User: The target is the molybdopterin synthase sulfur carrier subunit from Opitutae.

Target sequence: MQITFRYTSQLATAAGAAEEMVEVENGSSLVDLLRDLAAKHDTDFSKFVVDKDGNVAPTLVVAVNGSQVSFEELVSLDKDSEVMLITPMSGG

Starting minibinder: SIGLMLGLFAEILKILLDPNPSKESFLKLAEIFDEIRENMFNYTKEEILEVLEISLKEVPSFTKDPKKIKFGKNYLRNLSKEIIKAIQ

Here is the predicted structure of the unmutated complex.
Amino acid sequence: MQITFRYTSQLATAAGAAEEMVEVENGSSLVDLLRDLAAKHDTDFSKFVVDKDGNVAPTLVVAVNGSQVSFEELVSLDKDSEVMLITPMSGG
Amino acid sequence: SIGLMLGLFAEILKILLDPNPSKESFLKLAEIFDEIRENMFNYTKEEILEVLEISLKEVPSFTKDPKKIKFGKNYLRNLSKEIIKAIQ
Repeated sequence: MQITFRYTSQLATAAGAAEEMVEVENGSSLVDLLRDLAAKHDTDFSKFVVDKDGNVAPTLVVAVNGSQVSFEELVSLDKDSEVMLITPMSGG
Repeated sequence: SIGLMLGLFAEILKILLDPNPSKESFLKLAEIFDEIRENMFNYTKEEILEVLEISLKEVPSFTKDPKKIKFGKNYLRNLSKEIIKAIQ
């Protein structure tokens, strides 16, 4: 399935693009997709997405198809999705 | 005065705890975060902690869902930690 990540402000600048498309398996974990996304970018980008322990940055706001996601629960994606990332500042 | 930052924290809660958010809501959230970054150096650590204390008391006025109340409070605690780290 195809996932489109959409970036705002400093995330877009750090990524060098306003959006990024990836092909992934159905049922992929959103947390794992975010970790993989952070891993393919440099630290100027990844600091907004994951903290030093590899957990999703606690102030990162993630919206899947216009609906906010809470990382207190396991979230898996099983269809083509748009994932918007919004950050107040660098991940902690 | 802490009024501006209190208002910005309230706007964040309004968006994050809204059961039916729109795409415009998330774009507005990005603008609110821009405004926090632009103004946060005008505040002391003690003022940010006062904003947090007041805002935590207000979370239940935005939702009655216990999971969302917990999420809203934890989000504000984490945001305040990030702001305090940045302004030191």

Expert: All structures and outcomes here are predicted by a model, with no binding measurements behind them.

User: What does the first step, P21Q/E58K/K73L in the binder, do?

Expert: It comes out ahead in the prediction and becomes the best design so far. In a binder loop, P21 only grazed the target's G66, whereas Q21 hydrogen-bonds to the target's Q68. Positions 58 and 73 make no lasting target contact, so the new bond is a plausible cause, though untested alone.

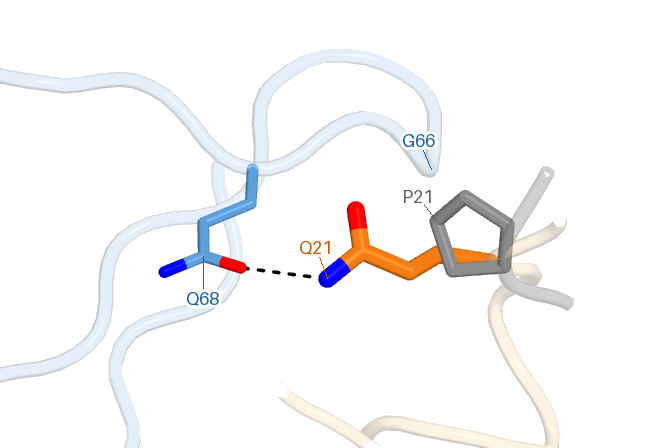
P21Q near target G66 and Q68, with the old side chain gray, the new one orange and target residues blue. These views use one predicted model apiece and draw its polar contacts as dashes; only those that persist from model to model count as bonds in the text.

User: Building on that, what about L16F/F26V/R37S?

Expert: This ranks lower. F26, on the binder's second helix, covered the target's V61, A63, Q68, M84 and I86, and valine hardly reaches that patch. R37 hydrogen-bonded to target Q10 and the backbone of T87 and P88; serine keeps only the P88 bond. These losses probably outweigh F16's added contact with Q68.

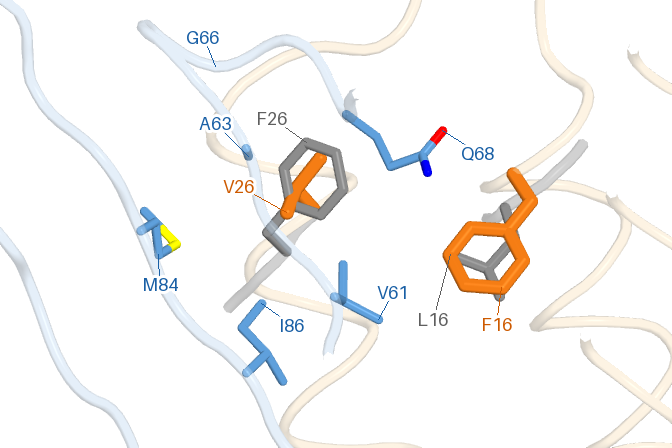
F26V and L16F beside target V61, A63, Q68, M84 and I86.

User: And F26A/D34T/R37H?

Expert: It falls far behind in the prediction. A26 only brushes the target's M84 and I86, T34 loses the aspartate's hydrogen bond to target S9, and H37 keeps none of the arginine's bonds. Packing and polar contacts go together, so the blame cannot be divided.

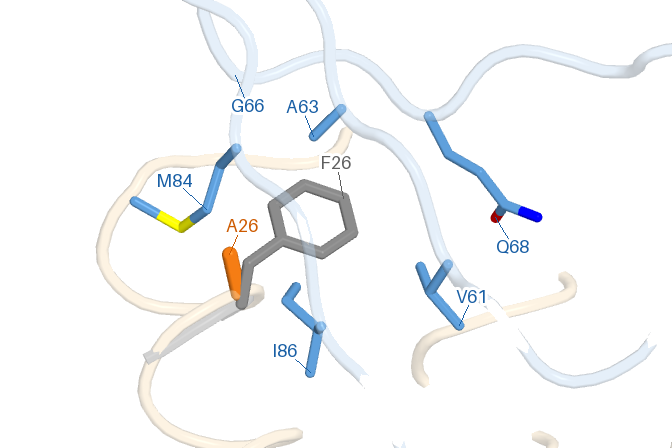
F26A with target V61, A63, M84 and I86.

User: How does L29M/F33Y/Y75W fare?

Expert: It ranks far lower, with no reliable binding arrangement predicted. The original residues all rested against the target's V61, with F33 also covering I86, T87 and P88, and Y75 bonding to the T59 backbone. Even these conservative mutations may disturb a snug fit.

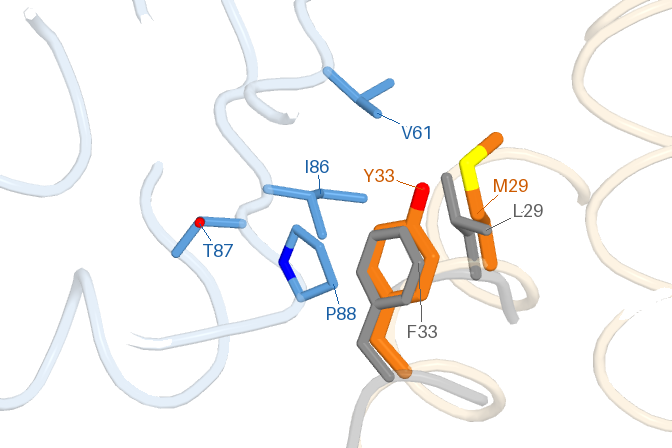
F33Y and L29M near target V61, I86, T87 and P88.

User: What happens with F26H/L29F/R37Q?

Expert: The design comes out well behind. F29 keeps leucine's contacts, but the more polar H26 lets go of the target's V61 and M84. Q37 bonds to target Q10 and S90 while giving up the T87 and P88 backbone, which may need arginine's longer reach.

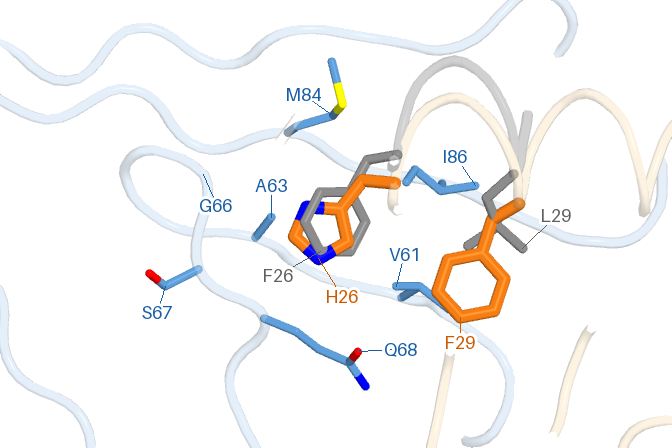
F26H and L29F among target V61, A63, Q68, M84 and I86.

User: What about Q21N/F26L?

Expert: It ranks about level, so the best design so far stays. N21 preserves the hydrogen bond to the target's Q68, while L26 packs against Q68 alone. The contacts don't explain why losing so much packing costs so little, but a ring at 26 seems not to be essential.

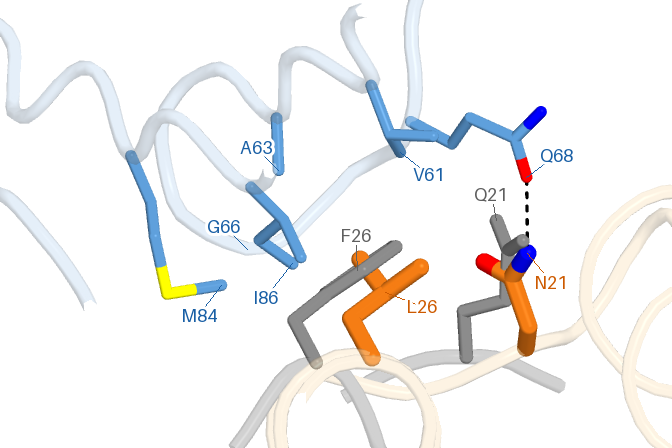
F26L and Q21N near target V61, A63, Q68 and I86.

User: And L29R/E82R?

Expert: This lands far behind, and the model cannot place the binder with confidence. L29 lay against the target's V61 and I86, a hydrophobic surface likely to suit a charge poorly. The binder's E82, on its fourth helix, bonded to target T59 and touched M89, so reversing its charge could also contribute.

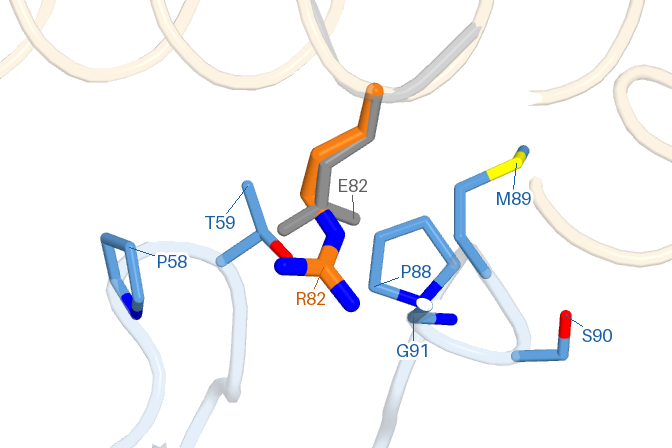
Binder E82R, overlaid on the earlier design's pose, near target T59 and M89.

User: What does F41Y/L49E do?

Expert: It ranks higher and is carried forward as the best design so far. Neither original residue held a target contact; Y41 now grazes the target's S90, and E49 stays clear. Elsewhere, binder Q21 gains a bond to the target's Q68 backbone and F26 packs against G66, while M40 leaves target M89 and the binder's E82 leaves T59. The contacts offer no clear explanation for the gain.

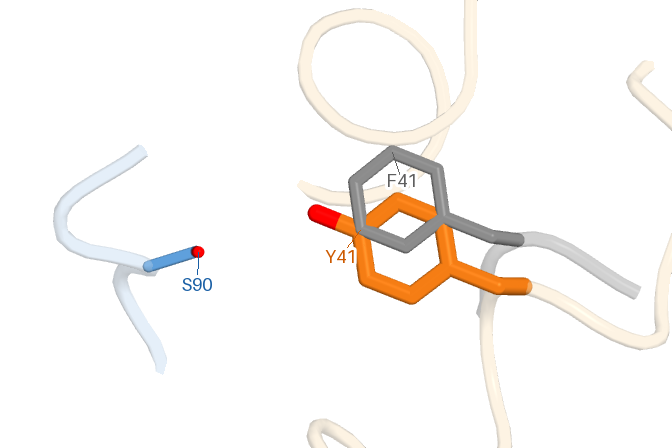
F41Y beside target S90.

User: From there, how does L27E/E35K do?

Expert: It comes out behind. The binder's L27 packed against the target's M84, which glutamate scarcely touches, and position 35 has no steady contact either way. Losing a hydrophobic partner for methionine is the likelier cost.

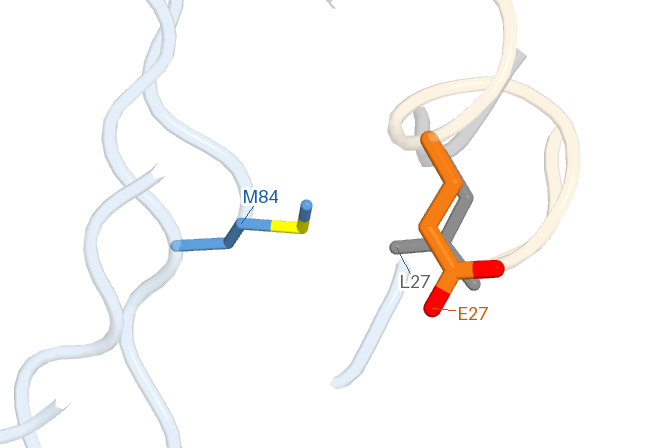
L27E next to target M84.

User: And L27E/M40K/P60E?

Expert: The ranking is essentially unchanged, and nothing is kept. E27 again loses the packing on target M84, but K40 hydrogen-bonds to target S90, which methionine only skimmed and which may compensate. Binder R37 trades its bond to Q10 for one to the M89 backbone, and E60 stays off the target.

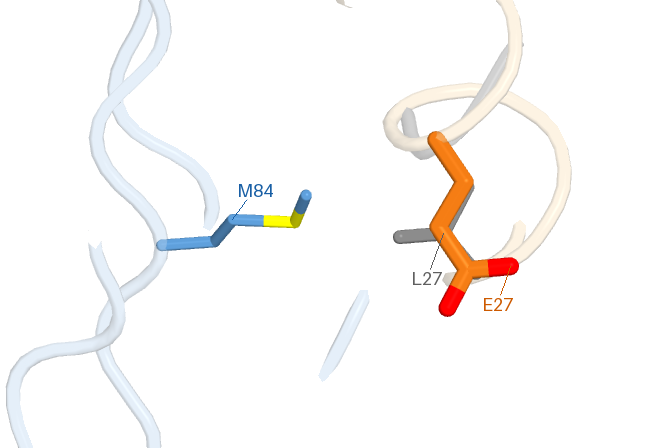
L27E and target M84.

User: What about F33L/R37Y?

Expert: That ranks much lower. L33 retains only the target's P88, giving up V61, I86 and T87. Y37 leans on target M89 without any of arginine's hydrogen bonds. A smaller side chain seems unable to span the first patch, and a rigid ring seems poorly suited to the polar partners.

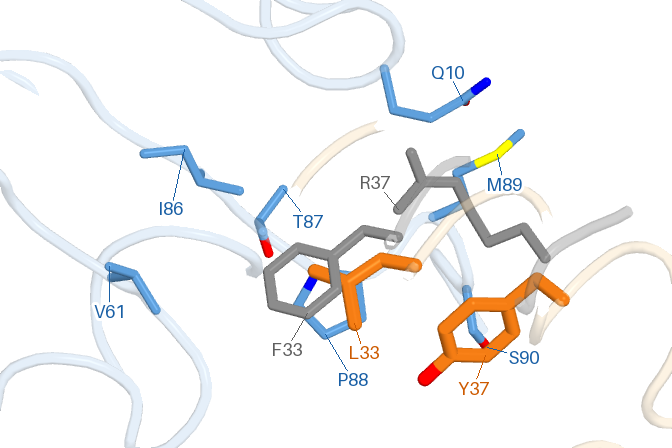
R37Y and F33L with target Q10, V61, I86, P88 and M89.

User: How does L27F/A30E/F33E turn out?

Expert: It drops far behind, with no dependable complex predicted. Binder A30 sat against the target's T8, L27 against M84 and F33 against V61 and I86 through P88. Burying carboxylates where nonpolar side chains fitted is probably costly, though the bulkier F27 may matter too.

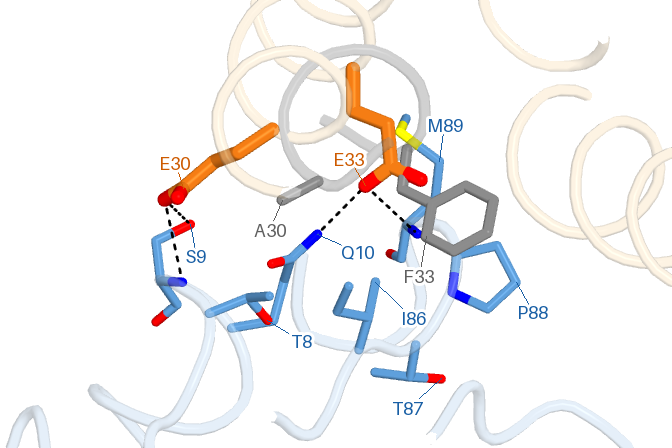
F33E and A30E near target T8, I86, T87 and P88.

User: And D34S/Y75E/A86I?

Expert: This ranks far lower, and the binder's placement is uncertain. The mutations remove D34, which bonded to target S9, and Y75, which both packed on T59 and V61 and bonded to the T59 backbone. Glutamate offers neither tyrosine's ring nor its hydroxyl donor. The binder's A86 had only grazed target S90.

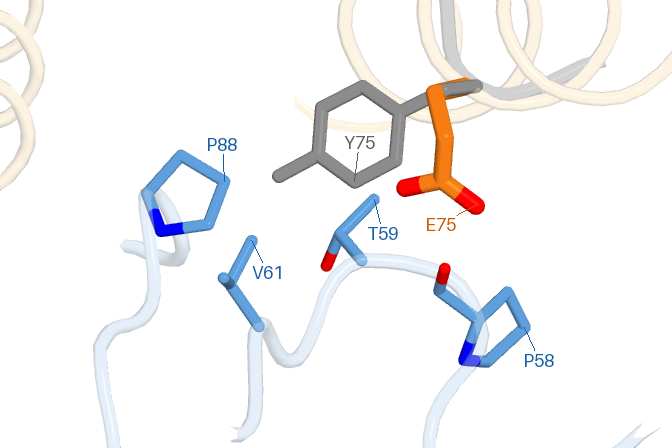
Y75E, overlaid on the earlier design's pose, near target P58, T59 and V61.

User: What does F26S/R37L do?

Expert: It comes out far behind in the prediction. Small, polar S26 makes only glancing contact with the target's A63, M84 and I86. L37 packs on target P88 and M89, but its side chain cannot hydrogen-bond, and packing appears to be a poor substitute here.

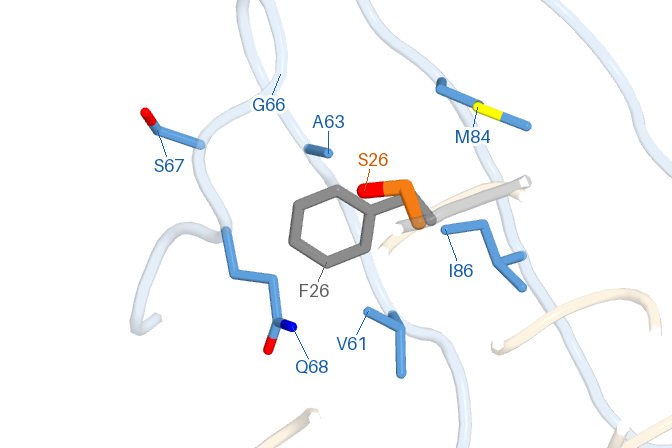
F26S facing target A63, M84 and I86.

User: What about F33V/D34Y?

Expert: The pair ranks far lower, leaving no trustworthy pose. Valine is probably too short to cover the target's V61 through to P88 as F33 did, and tyrosine puts a bulky ring where D34 bonded to target S9.

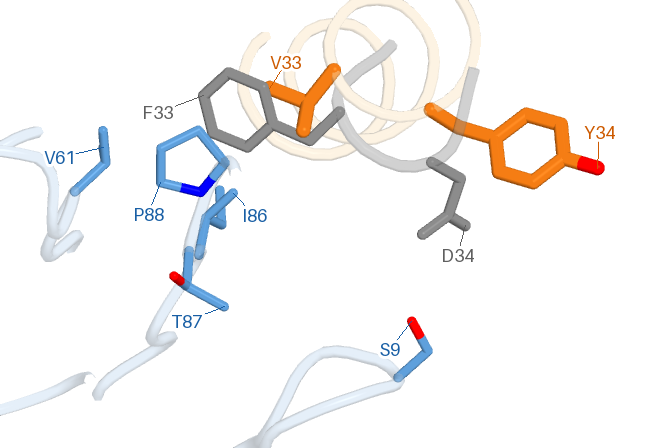
F33V and D34Y near target S9, V61, I86 and P88.

User: And L27E/M40L?

Expert: It ranks lower. L40 packs against the target's M89, but E27 again all but loses M84. Of the designs carrying L27E, only the one with K40 and E60 holds level, which suggests a cost that other mutations can offset.

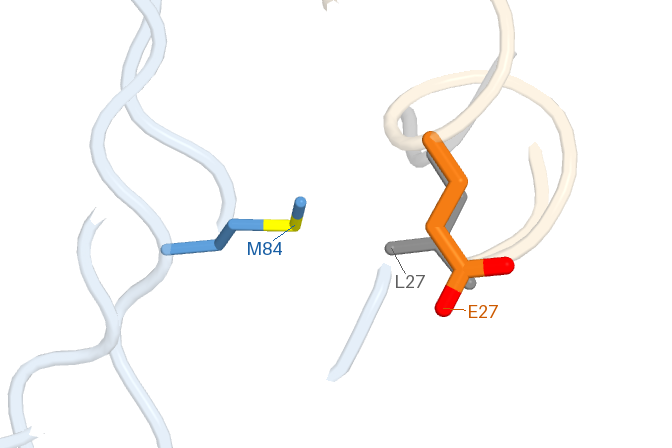
L27E alongside target M84.

User: How does K23R/L29Q fare?

Expert: It comes out behind. R23 keeps the lysine's salt bridge to the target's E82 and no longer sits close to the like-charged target R6. Q29, however, touches target I86 but not V61, and binder F26 slips off G66 and Q68. The polar residue at 29 is the likelier cause.

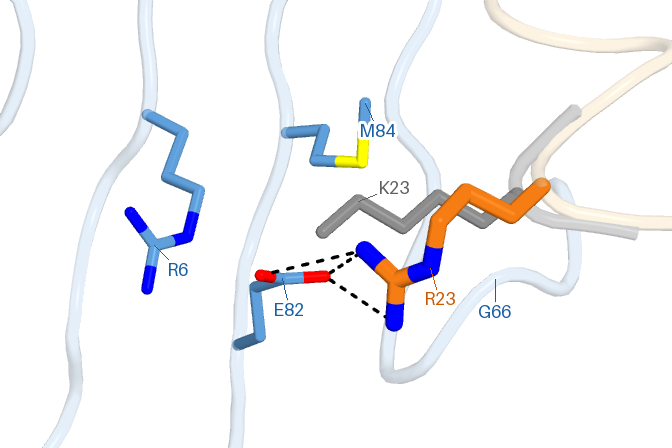
K23R near target R6 and E82.

User: What about L16F/A30R?

Expert: It ranks far lower. F16, on the binder's first helix, keeps target V61 and adds Q68, while R30 touches target T8 as alanine did. These contacts don't explain the drop. Arginine may crowd a tight site, but F16 also appeared in an earlier lower-ranking design.

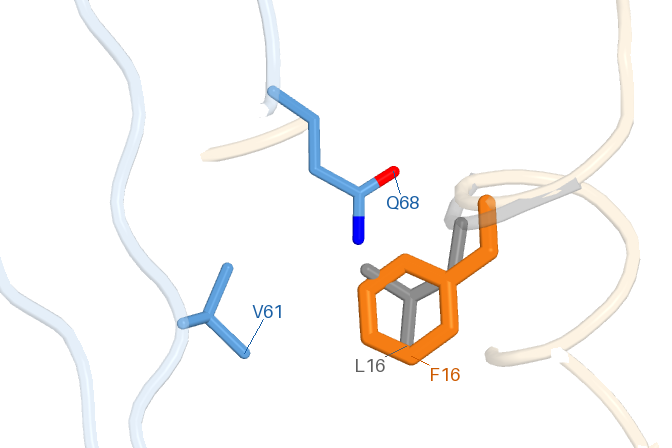
L16F with target V61 and Q68.

User: Which design is best overall, and what does this target want?

Expert: The best carries P21Q/F41Y/L49E/E58K/K73L. It ranks far higher than the start and has a confidently predicted interface.

Final sequence: SIGLMLGLFAEILKILLDPNQSKESFLKLAEIFDEIRENMYNYTKEEIEEVLEISLKKVPSFTKDPKKIKFGLNYLRNLSKEIIKAIQ

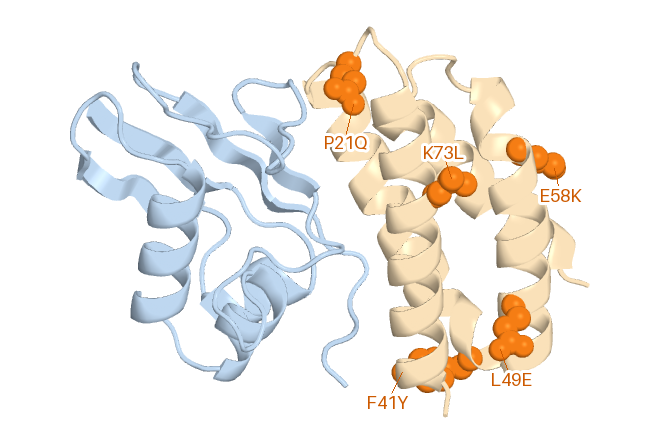
The final complex, with the target pale blue, the binder pale orange and side chains that differ from the start as orange spheres.

The predictions favor hydrophobic cover for the target's V61, A63, M84, I86 and P88. The binder's second helix supplies most of it through F26, L27, L29 and F33, supported by L16, Y75 and L79. Position 26 appears to want a sizeable nonpolar side chain, with leucine tolerated alongside N21, while every design replacing F33 ranks far lower.

Around that core, they favor hydrogen bonds: an amide at binder position 21 for target Q68, aspartate at 34 for S9, tyrosine at 75 for the T59 backbone, and arginine at 37 for Q10 and the T87 and P88 backbone. A positive residue at 23 pairs with the target's E82, and small alanine at 30 fits against T8.

They argue against small residues at 26, charged or polar ones at 27 and 29, bulk at 30, and replacing F33, R37 or Y75. Because every step combines mutations, these preferences are inferred from patterns across designs.